# Replacements in a nanobody directed at the flagellar brake protein YcgR

Target, YcgR from Thauera aminoaromatica: MAELSTPSPASPAPLDGGRGDELEKFTLRGARQILQLLQDLITHRGLITAHTGGGHSFMTAVLKVDEERGRVVLDPSPDPQANRRALAAPRLTCVTQLDGIRIQFPLVGLGEGQDKGRPALFAPLPAEMLRLQRREFYRLQVPLAHELSCLLKAEDLARKPVEVSARVIDIGAGGVAVVVPTGAAEFVIGGTLPACRLALPDGEPIELDLEVRNLNRQTQRNGTEQLRVGLRFAALPRAADTRIQRYIFKTERALNAKARGGL

Starting nanobody (VHH): DVQLVESGGGLVQAGGSLRLSCAASGFTFSGYAMYWGRQAPGKGREWVSGISSGSSSEAYASSVKGRFTISRDNAKNTLYLQMNNLKPEDTALYYCAKNDYELGYFSKWGQGTQVTVSS

Co-folded model of the target and the binder:
């Protein structure tokens, strides 16, 4: 048994997880490529989840790249404990997306300081960045205005059936990611959720079986805890696959038209 | 500070049974989904089973479904794996892990407990 025969995550694993050989061709190591990708994140104001280890993370952004000192400048957390954990961590694993493409990179040697008189975090430029630009890994970020939802059929702590209406935050050829209130239902990686219902704008909901691939806990700025559940489509019927692909295509076209100054 | 200590392994004849335990400390055990994995000699680590924090959702690798049963006792901070009808291909070092809710996957394996199934 070469690798864990676990369910694949709804999104790719961190840099030091998964199958390293397969990811090498998506790994950027050239200084110019890394600088350009970081600049793209700055330009698009990409929000980054920075994992500090021990089950902790915080939201940040790249504020600038200091090429002369070879450093990135990050937005500190408003939570002082998150900043202390980040500074104590031997490594941050930064995860974000750019136009639906997963971006992942490590930062080591994090320090604190000031940028233009404001608190900031500093780190040397990453030696590598993962840019998963491949059709199998593509995840469309669902616009909030679409209010896509997936009705999950699961169980609560008392082993009673519950139906949870979960907001879909991204969707791809192989699955979705959804958010639910923490404690709304019981989930485990590898668990199967039969007969769930994915609501797309263009017709009746799709009935499909889902498999749990990832479980992230997120604290919103207002203190509300949510669970991000990465879900893989199990045995997706061809008609359902066609509808999902059509939704992705139409939505991408609409988003690209807006980005170029269209409506 | 997170510690997971596996025990209950040993040598057993094919067709036999063993019950593994995983004692957890350094975190709120009842708040975490928990997992068993295994590593056979010369092979990579294989996921075996998982259980939700409240025990109402369980999952098994196809190679062990119907033979292995995962369970937990949240009052004792202990995870269990009941292994029945053991086969020589079940020979491996068995590990437990907790879900890492920040990375979205399981991590933080224990030292492992050896299970050896003789023909």
């Amino acid at each position: 048994m070469a690798e864990l025969s676990t369910p694949s995550p709804a999104s790719p694993a961190p840099l030091d997880g998964g199958r390293g050989d397969e990811l090498e061709k998506f790994t950027l190591r050239g200084a110019r490529q890394i600088l350009q990708l970081l600049q793209d994140l700055i330009t698009h104001r990409g929000l980054i989840t920075a994992h500090t280890g021990g089950g902790h993370s915080f939201m940040t952004a790249v504020l600038k790249v200091d090429e002369e000192r070879g450093r990135v400048v990050l937005d500190p957390s408003p939570d002082p404990q998150a900043n202390r954990r980040a500074l104590a961590a031997p490594r941050l694993t930064c995860v974000t997306q750019l136009d639906g493409i997963r971006i992942q990179f490590p930062l080591v040697g994090l320090g604190e300081g000031q940028d233009k008189g404001r608190p900031a975090l500093f780190a040397p430029l990453p030696a590598e960045m993962l840019r998963l630009q491949r059709r199998e890994f593509y995840r469309l970020q669902v616009p909030l205005a679409h209010e896509l939802s997936c009705l999950l059929k699961a169980e609560d702590l008392a082993r009673k059936p519950v139906e949870v209406s979960a907001r879909v935050i991204d969707i791809g050829a192989g699955g979705v990611a959804v958010v639910v209130p923490t404690g709304a239902a019981e989930f485990v990686i590898g668990g199967t959720l039969p007969a769930c219902r994915l609501a797309l704008p263009d017709g009746e909901p799709i009935e499909l079986d889902l498999e749990v691939r990832n479980l992230n806990r997120q604290t919103q700025r207002n203190g509300t805890e949510q669970l991000r559940v990465g879900l893989r489509f199990a045995a997706l019927p061809r008609a359902a696959d066609t509808r999902i692909q059509r939704y992705i295509f139409k939505t991408e076209r609409a988003l690209n038209a807006k980005a170029r100054g269209g409506l | 500070d997170v510690q997971l200590v596996e025990s209950g392994g040993g040598l057993v004849q094919a067709g036999g049974s063993l019950r593994l335990s995983c004692a957890a400390s350094g975190f709120t055990f009842s708040g975490y989904a928990m997992y068993w994995g295994r590593q056979a000699p010369g092979k990579g680590r294989e996921w075996v089973s998982g259980i939700s924090s409240g025990s109402s959702s369980e999952a098994y690798a196809s190679s062990v479904k119907g033979r292995f049963t995962i369970s937990r006792d949240n009052a004792k901070n202990t995870l269990y794996l009941q292994m029945n009808n053991l086969k020589p291909e079940d020979t491996a070092l068995y590990y437990c892990a907790k879900n890492d809710y920040e990375l979205g996957y399981f991590s933080k394996w224990g030292q492992g407990t050896q299970v050896t199934v003789s023909s």

The site has two main parts. A target loop spanning Glu186 to Ile189, together with nearby Gly190 and Arg159, meets the binder's CDR2, Tyr35, Trp47 and Phe106. A target strand running from Leu215 to Arg217 forms backbone hydrogen bonds with CDR3. Residues are numbered sequentially along each chain, not by an antibody scheme.

All structures and binding outcomes here are computed predictions, with no experimental support.

## 1. Ser56→Asn + Phe106→Tyr

Ser56→Asn + Phe106→Tyr is predicted to impair binding relative to the starting design. In CDR2, Asn56 keeps serine's hydrogen bond to the backbone of target Asp156 but loses the one to Glu186, and the binder shifts. In CDR3, Tyr106 rests against target Ile189 as phenylalanine does. A looser hold on Glu186 may explain the result, although the two effects cannot be separated.

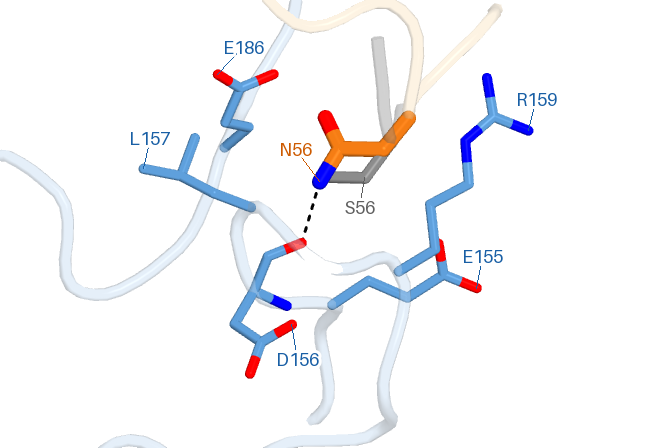
Ser56→Asn, with the old side chain in gray, the new one in orange, and target residues including Asp156, Arg159 and Glu186 in blue. Only one of the repeated predictions is pictured each time, with dashes for its possible hydrogen bonds; the text counts only contacts that most of the models share.

## 2. Gly31→Thr + Gly54→Asn

A large predicted impairment follows Gly31→Thr + Gly54→Asn. Thr31 in CDR1 preserves the backbone hydrogen bond to target Arg217. In CDR2, Asn54 trades glycine's backbone bond to target Glu186 for a bond to the Leu157 backbone, while binder Ser52 and Ser55 also lose their bonds to Glu186. Glycine may let this turn curl around the carboxylate, but neither replacement is tested alone.

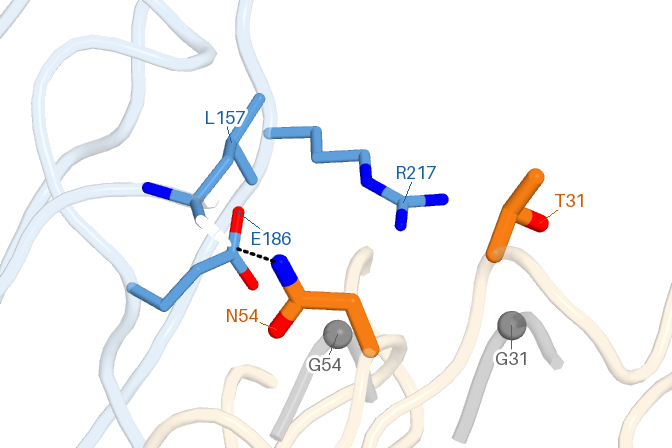
Gly31→Thr and Gly54→Asn with target Leu157, Glu186 and Arg217.

## 3. Gly31→Ser + Lys108→Tyr

Gly31→Ser + Lys108→Tyr is predicted to improve binding slightly, and both replacements are carried forward. Ser31 retains the backbone bond to target Arg217. In CDR3, Lys108 has no consistent partner, whereas Tyr108 lies against target Leu15 in a repositioned complex. An aromatic ring suits a leucine neighbor, though the gain cannot be assigned to it alone.

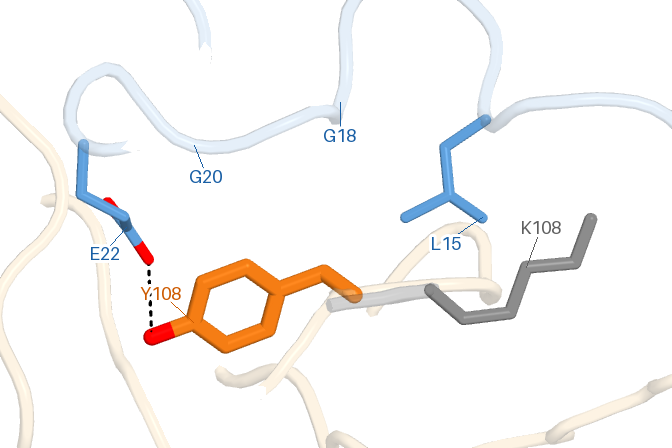
Lys108→Tyr near target Leu15 and Glu22, with the old binder superimposed on the new pose.

## 4. Tyr35→Val

Compared with the best design so far, Tyr35→Val is predicted to impair binding severely. This CDR1 tyrosine covers target Val188 and Ile189 and hydrogen-bonds to the Ile189 backbone. Valine is hydrophobic but has neither the reach nor the hydroxyl, which probably explains why the binder can no longer be placed reliably.

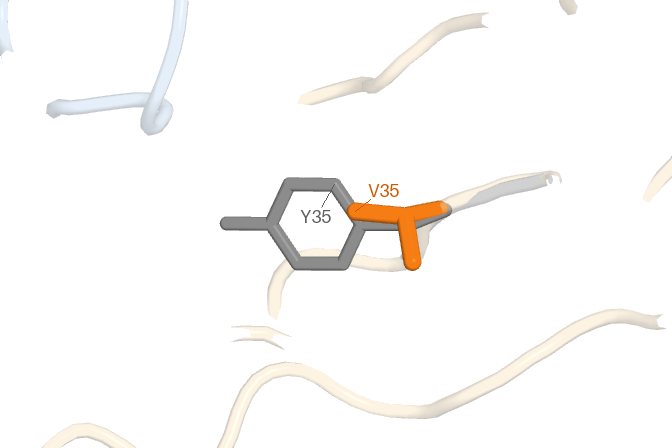
Tyr35→Val, with the old binder superimposed on the new pose.

## 5. Ser56→Tyr

Ser56→Tyr greatly impairs predicted binding. Serine hydrogen-bonds to target Asp156 and Glu186; tyrosine gives up these bonds, bonds to the Leu157 backbone and leans on Leu157, Arg159 and Glu186. The binder moves, and its Ser53 loses a bond to Glu186. The large ring seems to unsettle CDR2 around this acidic residue.

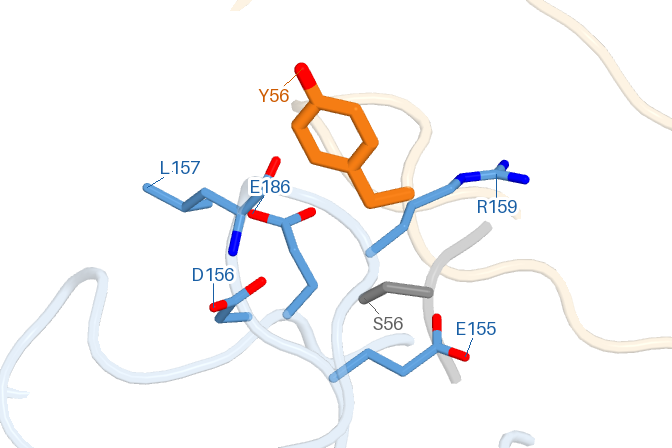
Ser56→Tyr with target Asp156, Leu157, Arg159 and Glu186.

## 6. Glu102→Phe

Binding is predicted to be strongly impaired by Glu102→Phe. The CDR3 glutamate sits against target His51, and its backbone bonds to Asn216. With phenylalanine, no dependable arrangement of the complex emerges. A flexible polar side chain may suit the histidine better than a rigid ring, but the contacts do not establish the cause.

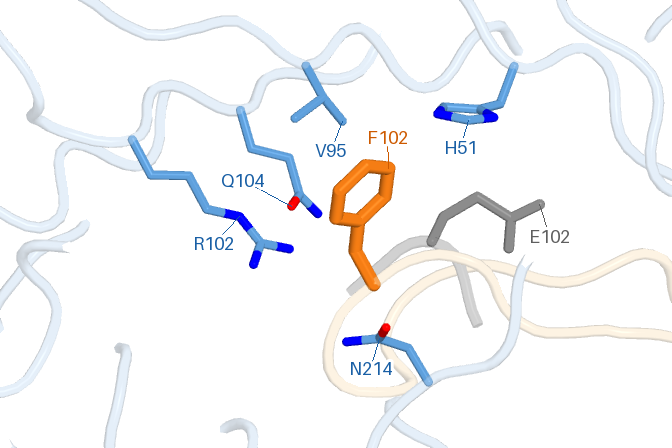
Glu102→Phe with target His51, Val95, Arg102 and Asn214.

## 7. Ser56→Gly

Ser56→Gly is predicted to improve binding slightly and joins the best design so far. Serine's side-chain bonds to target Asp156 and Glu186 disappear, but the backbone bond to Glu186 survives, and binder Glu58 gains a salt bridge to target Arg159. Glycine's flexibility may allow this charge pair to form, offsetting the lost bonds.

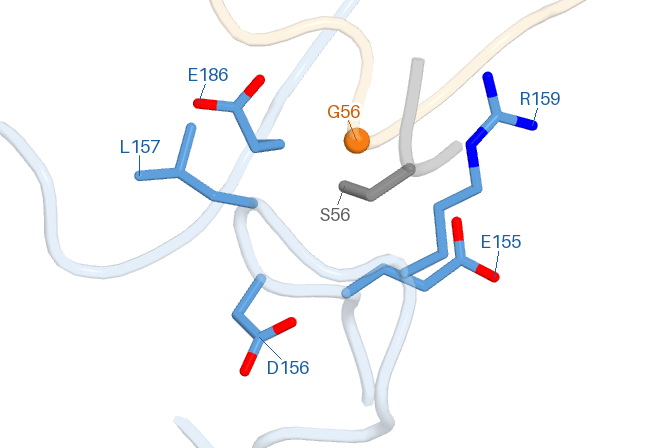
Ser56→Gly with target Asp156, Arg159 and Glu186.

## 8. Ala33→Thr

For Ala33→Thr, the prediction is a severe impairment of binding. Ala33 in CDR1 only grazes target Phe187 and Val188, yet with threonine the binder's placement becomes uncertain. There may be too little room for a branched, polar side chain, so light contact need not mean that a position is free to vary.

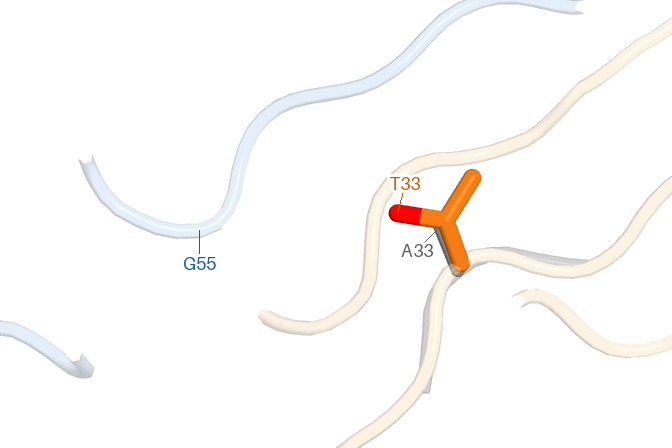
Ala33→Thr near target Gly55, with the old binder superimposed on the new pose.

## 9. Ser31→Asn

Ser31→Asn is predicted to impair binding greatly. The backbone bond to target Arg217, present with glycine, serine and threonine, is lost, and asparagine finds no lasting partner. The binder shifts, rearranging the CDR2 bonds to target Glu186 and Arg159. Why this side chain disrupts a backbone contact is unclear.

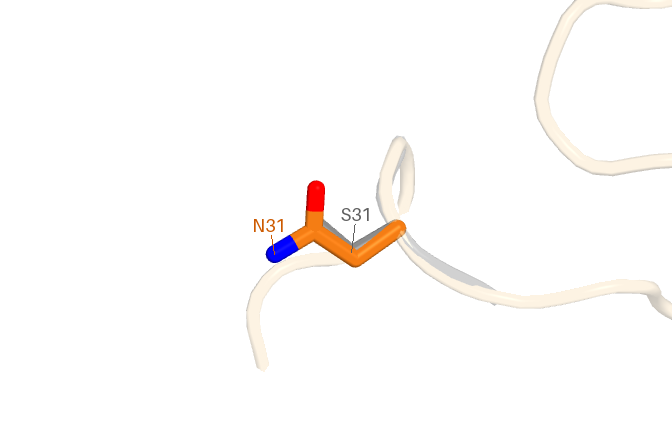
Ser31→Asn, with the old binder superimposed on the new pose.

## 10. Gly104→His

Gly104→His sharply impairs modelled binding. Gly104 in CDR3 pairs backbone to backbone with target Leu215, whereas histidine instead touches target Pro7, Arg19 and Leu23. Binder Tyr101 also loses its hold on Leu215 and Arg217. A side chain here probably keeps CDR3 from lying close along the target strand.

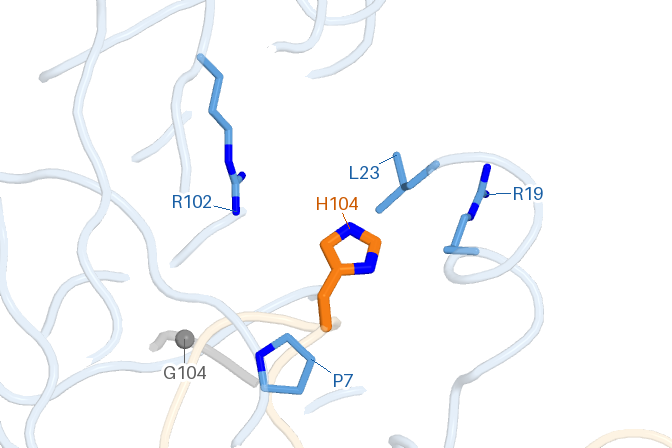
Gly104→His with target Pro7, Arg19 and Leu23, the old binder superimposed on the new pose.

## 11. Ser55→Gly + Asn99→Gln

Together, Ser55→Gly + Asn99→Gln are predicted to improve binding, and both are kept. Gly55 maintains the CDR2 backbone bonds to target Arg159 and Glu186. In CDR3, Gln99 retains asparagine's hydrogen bond to the target Leu215 backbone and now also nestles against that residue. Its extra methylene plausibly gives a closer fit, although added flexibility at position 55 could contribute too.

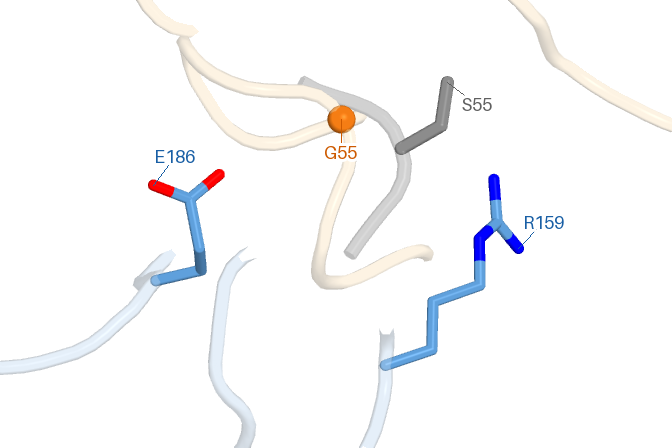
Ser55→Gly with target Arg159 and Glu186.

## 12. Gly104→Phe

Against the best design so far, Gly104→Phe is predicted to impair binding heavily. The backbone bond to target Leu215 gives way to contacts with another patch, including target Ile103, Leu130 and Leu132. Binder Gln99 leaves Leu215, and Ser31 loses its bond to Arg217. The new hydrophobic contacts apparently cannot make up for leaving the strand.

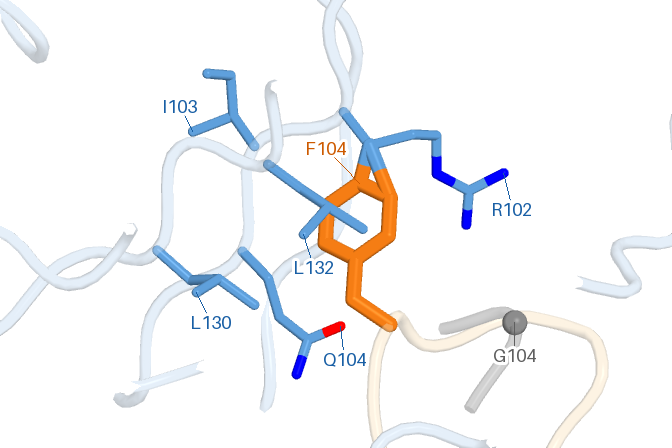
Gly104→Phe with target Arg102, Ile103, Gln104, Leu130 and Leu132.

## 13. Gly56→Val + Tyr101→Trp

Gly56→Val + Tyr101→Trp leaves predicted binding essentially unchanged and is not carried forward. Trp101 preserves tyrosine's contacts with target Leu215, Arg217 and Leu227, though not its backbone bond to Asn216. Val56 switches its backbone bond from target Glu186 to Arg159 and touches both, along with Glu155 and Leu157. Gains and losses may cancel as the binder shifts, so neither replacement is shown to be neutral alone.

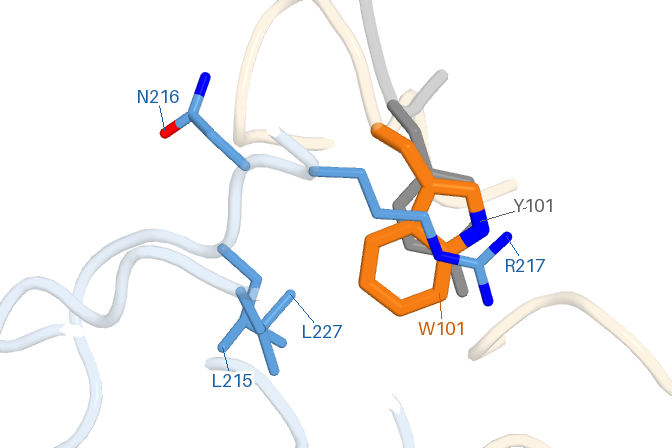
Tyr101→Trp with target Leu215, Asn216, Arg217 and Leu227.

## 14. Ser53→Asn + Gly104→Leu

Ser53→Asn + Gly104→Leu is predicted to impair binding. Either residue at CDR2 position 53 only brushes target Glu186. Leu104 contacts target Arg102, Leu132 and Asn214 but lacks glycine's bond to Leu215, from which binder Gln99 also detaches. The resemblance to histidine and phenylalanine makes position 104 the likelier cause, though it is not isolated here.

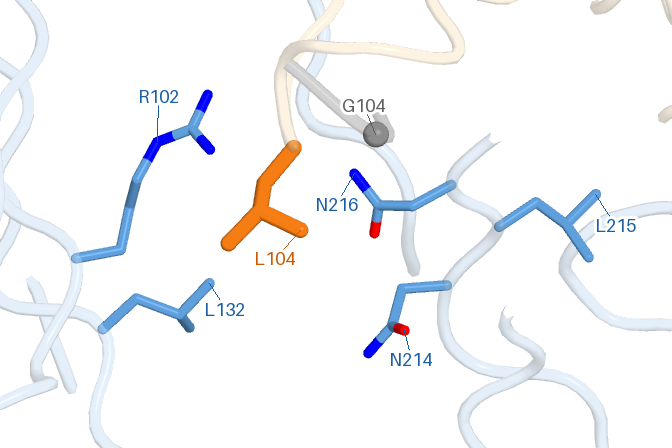
Gly104→Leu with target Arg102, Leu132, Asn214 and Leu215.

## The overall best design and what the target favors

Design 11 is the best overall, with predicted binding far better than at the start and a confidently modelled interface. It carries Gly31→Ser + Ser55→Gly + Ser56→Gly + Asn99→Gln + Lys108→Tyr.

Final nanobody: DVQLVESGGGLVQAGGSLRLSCAASGFTFSSYAMYWGRQAPGKGREWVSGISSGGGSEAYASSVKGRFTISRDNAKNTLYLQMNNLKPEDTALYYCAKQDYELGYFSYWGQGTQVTVSS

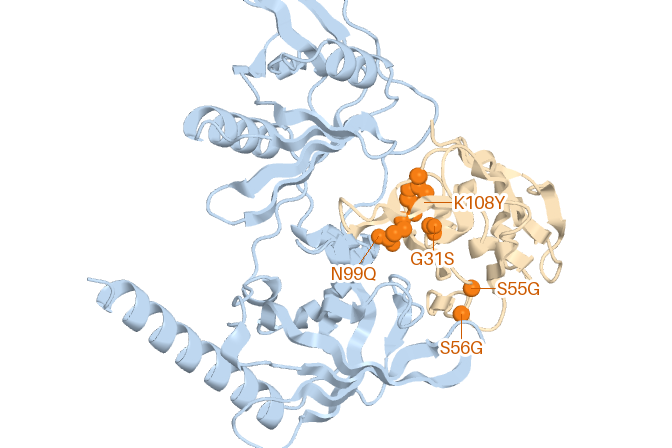
The final complex, with the target in pale blue, the binder in pale orange and side chains that differ from the start as orange spheres.

The predictions favor a CDR3 that lies along target Leu215 to Arg217, with glycine at binder position 104, an aromatic ring at 101 and an amide at 99. Beside it, binder Glu102 suits target His51, while Tyr35 supplies both a ring and a hydrogen bond at target Val188 and Ile189. Around target Glu186, they favor a CDR2 rich in glycine and serine, whose backbone and hydroxyl groups bond to the carboxylate, with binder Glu58 pairing with target Arg159.

They disfavor bulky residues at binder position 104, valine at 35, threonine at 33, asparagine at 31, tyrosine at 56 and phenylalanine at 102. In these models, new contacts elsewhere generally do not repay the loss of hydrogen bonds to the target strand or the disruption of those around Glu186.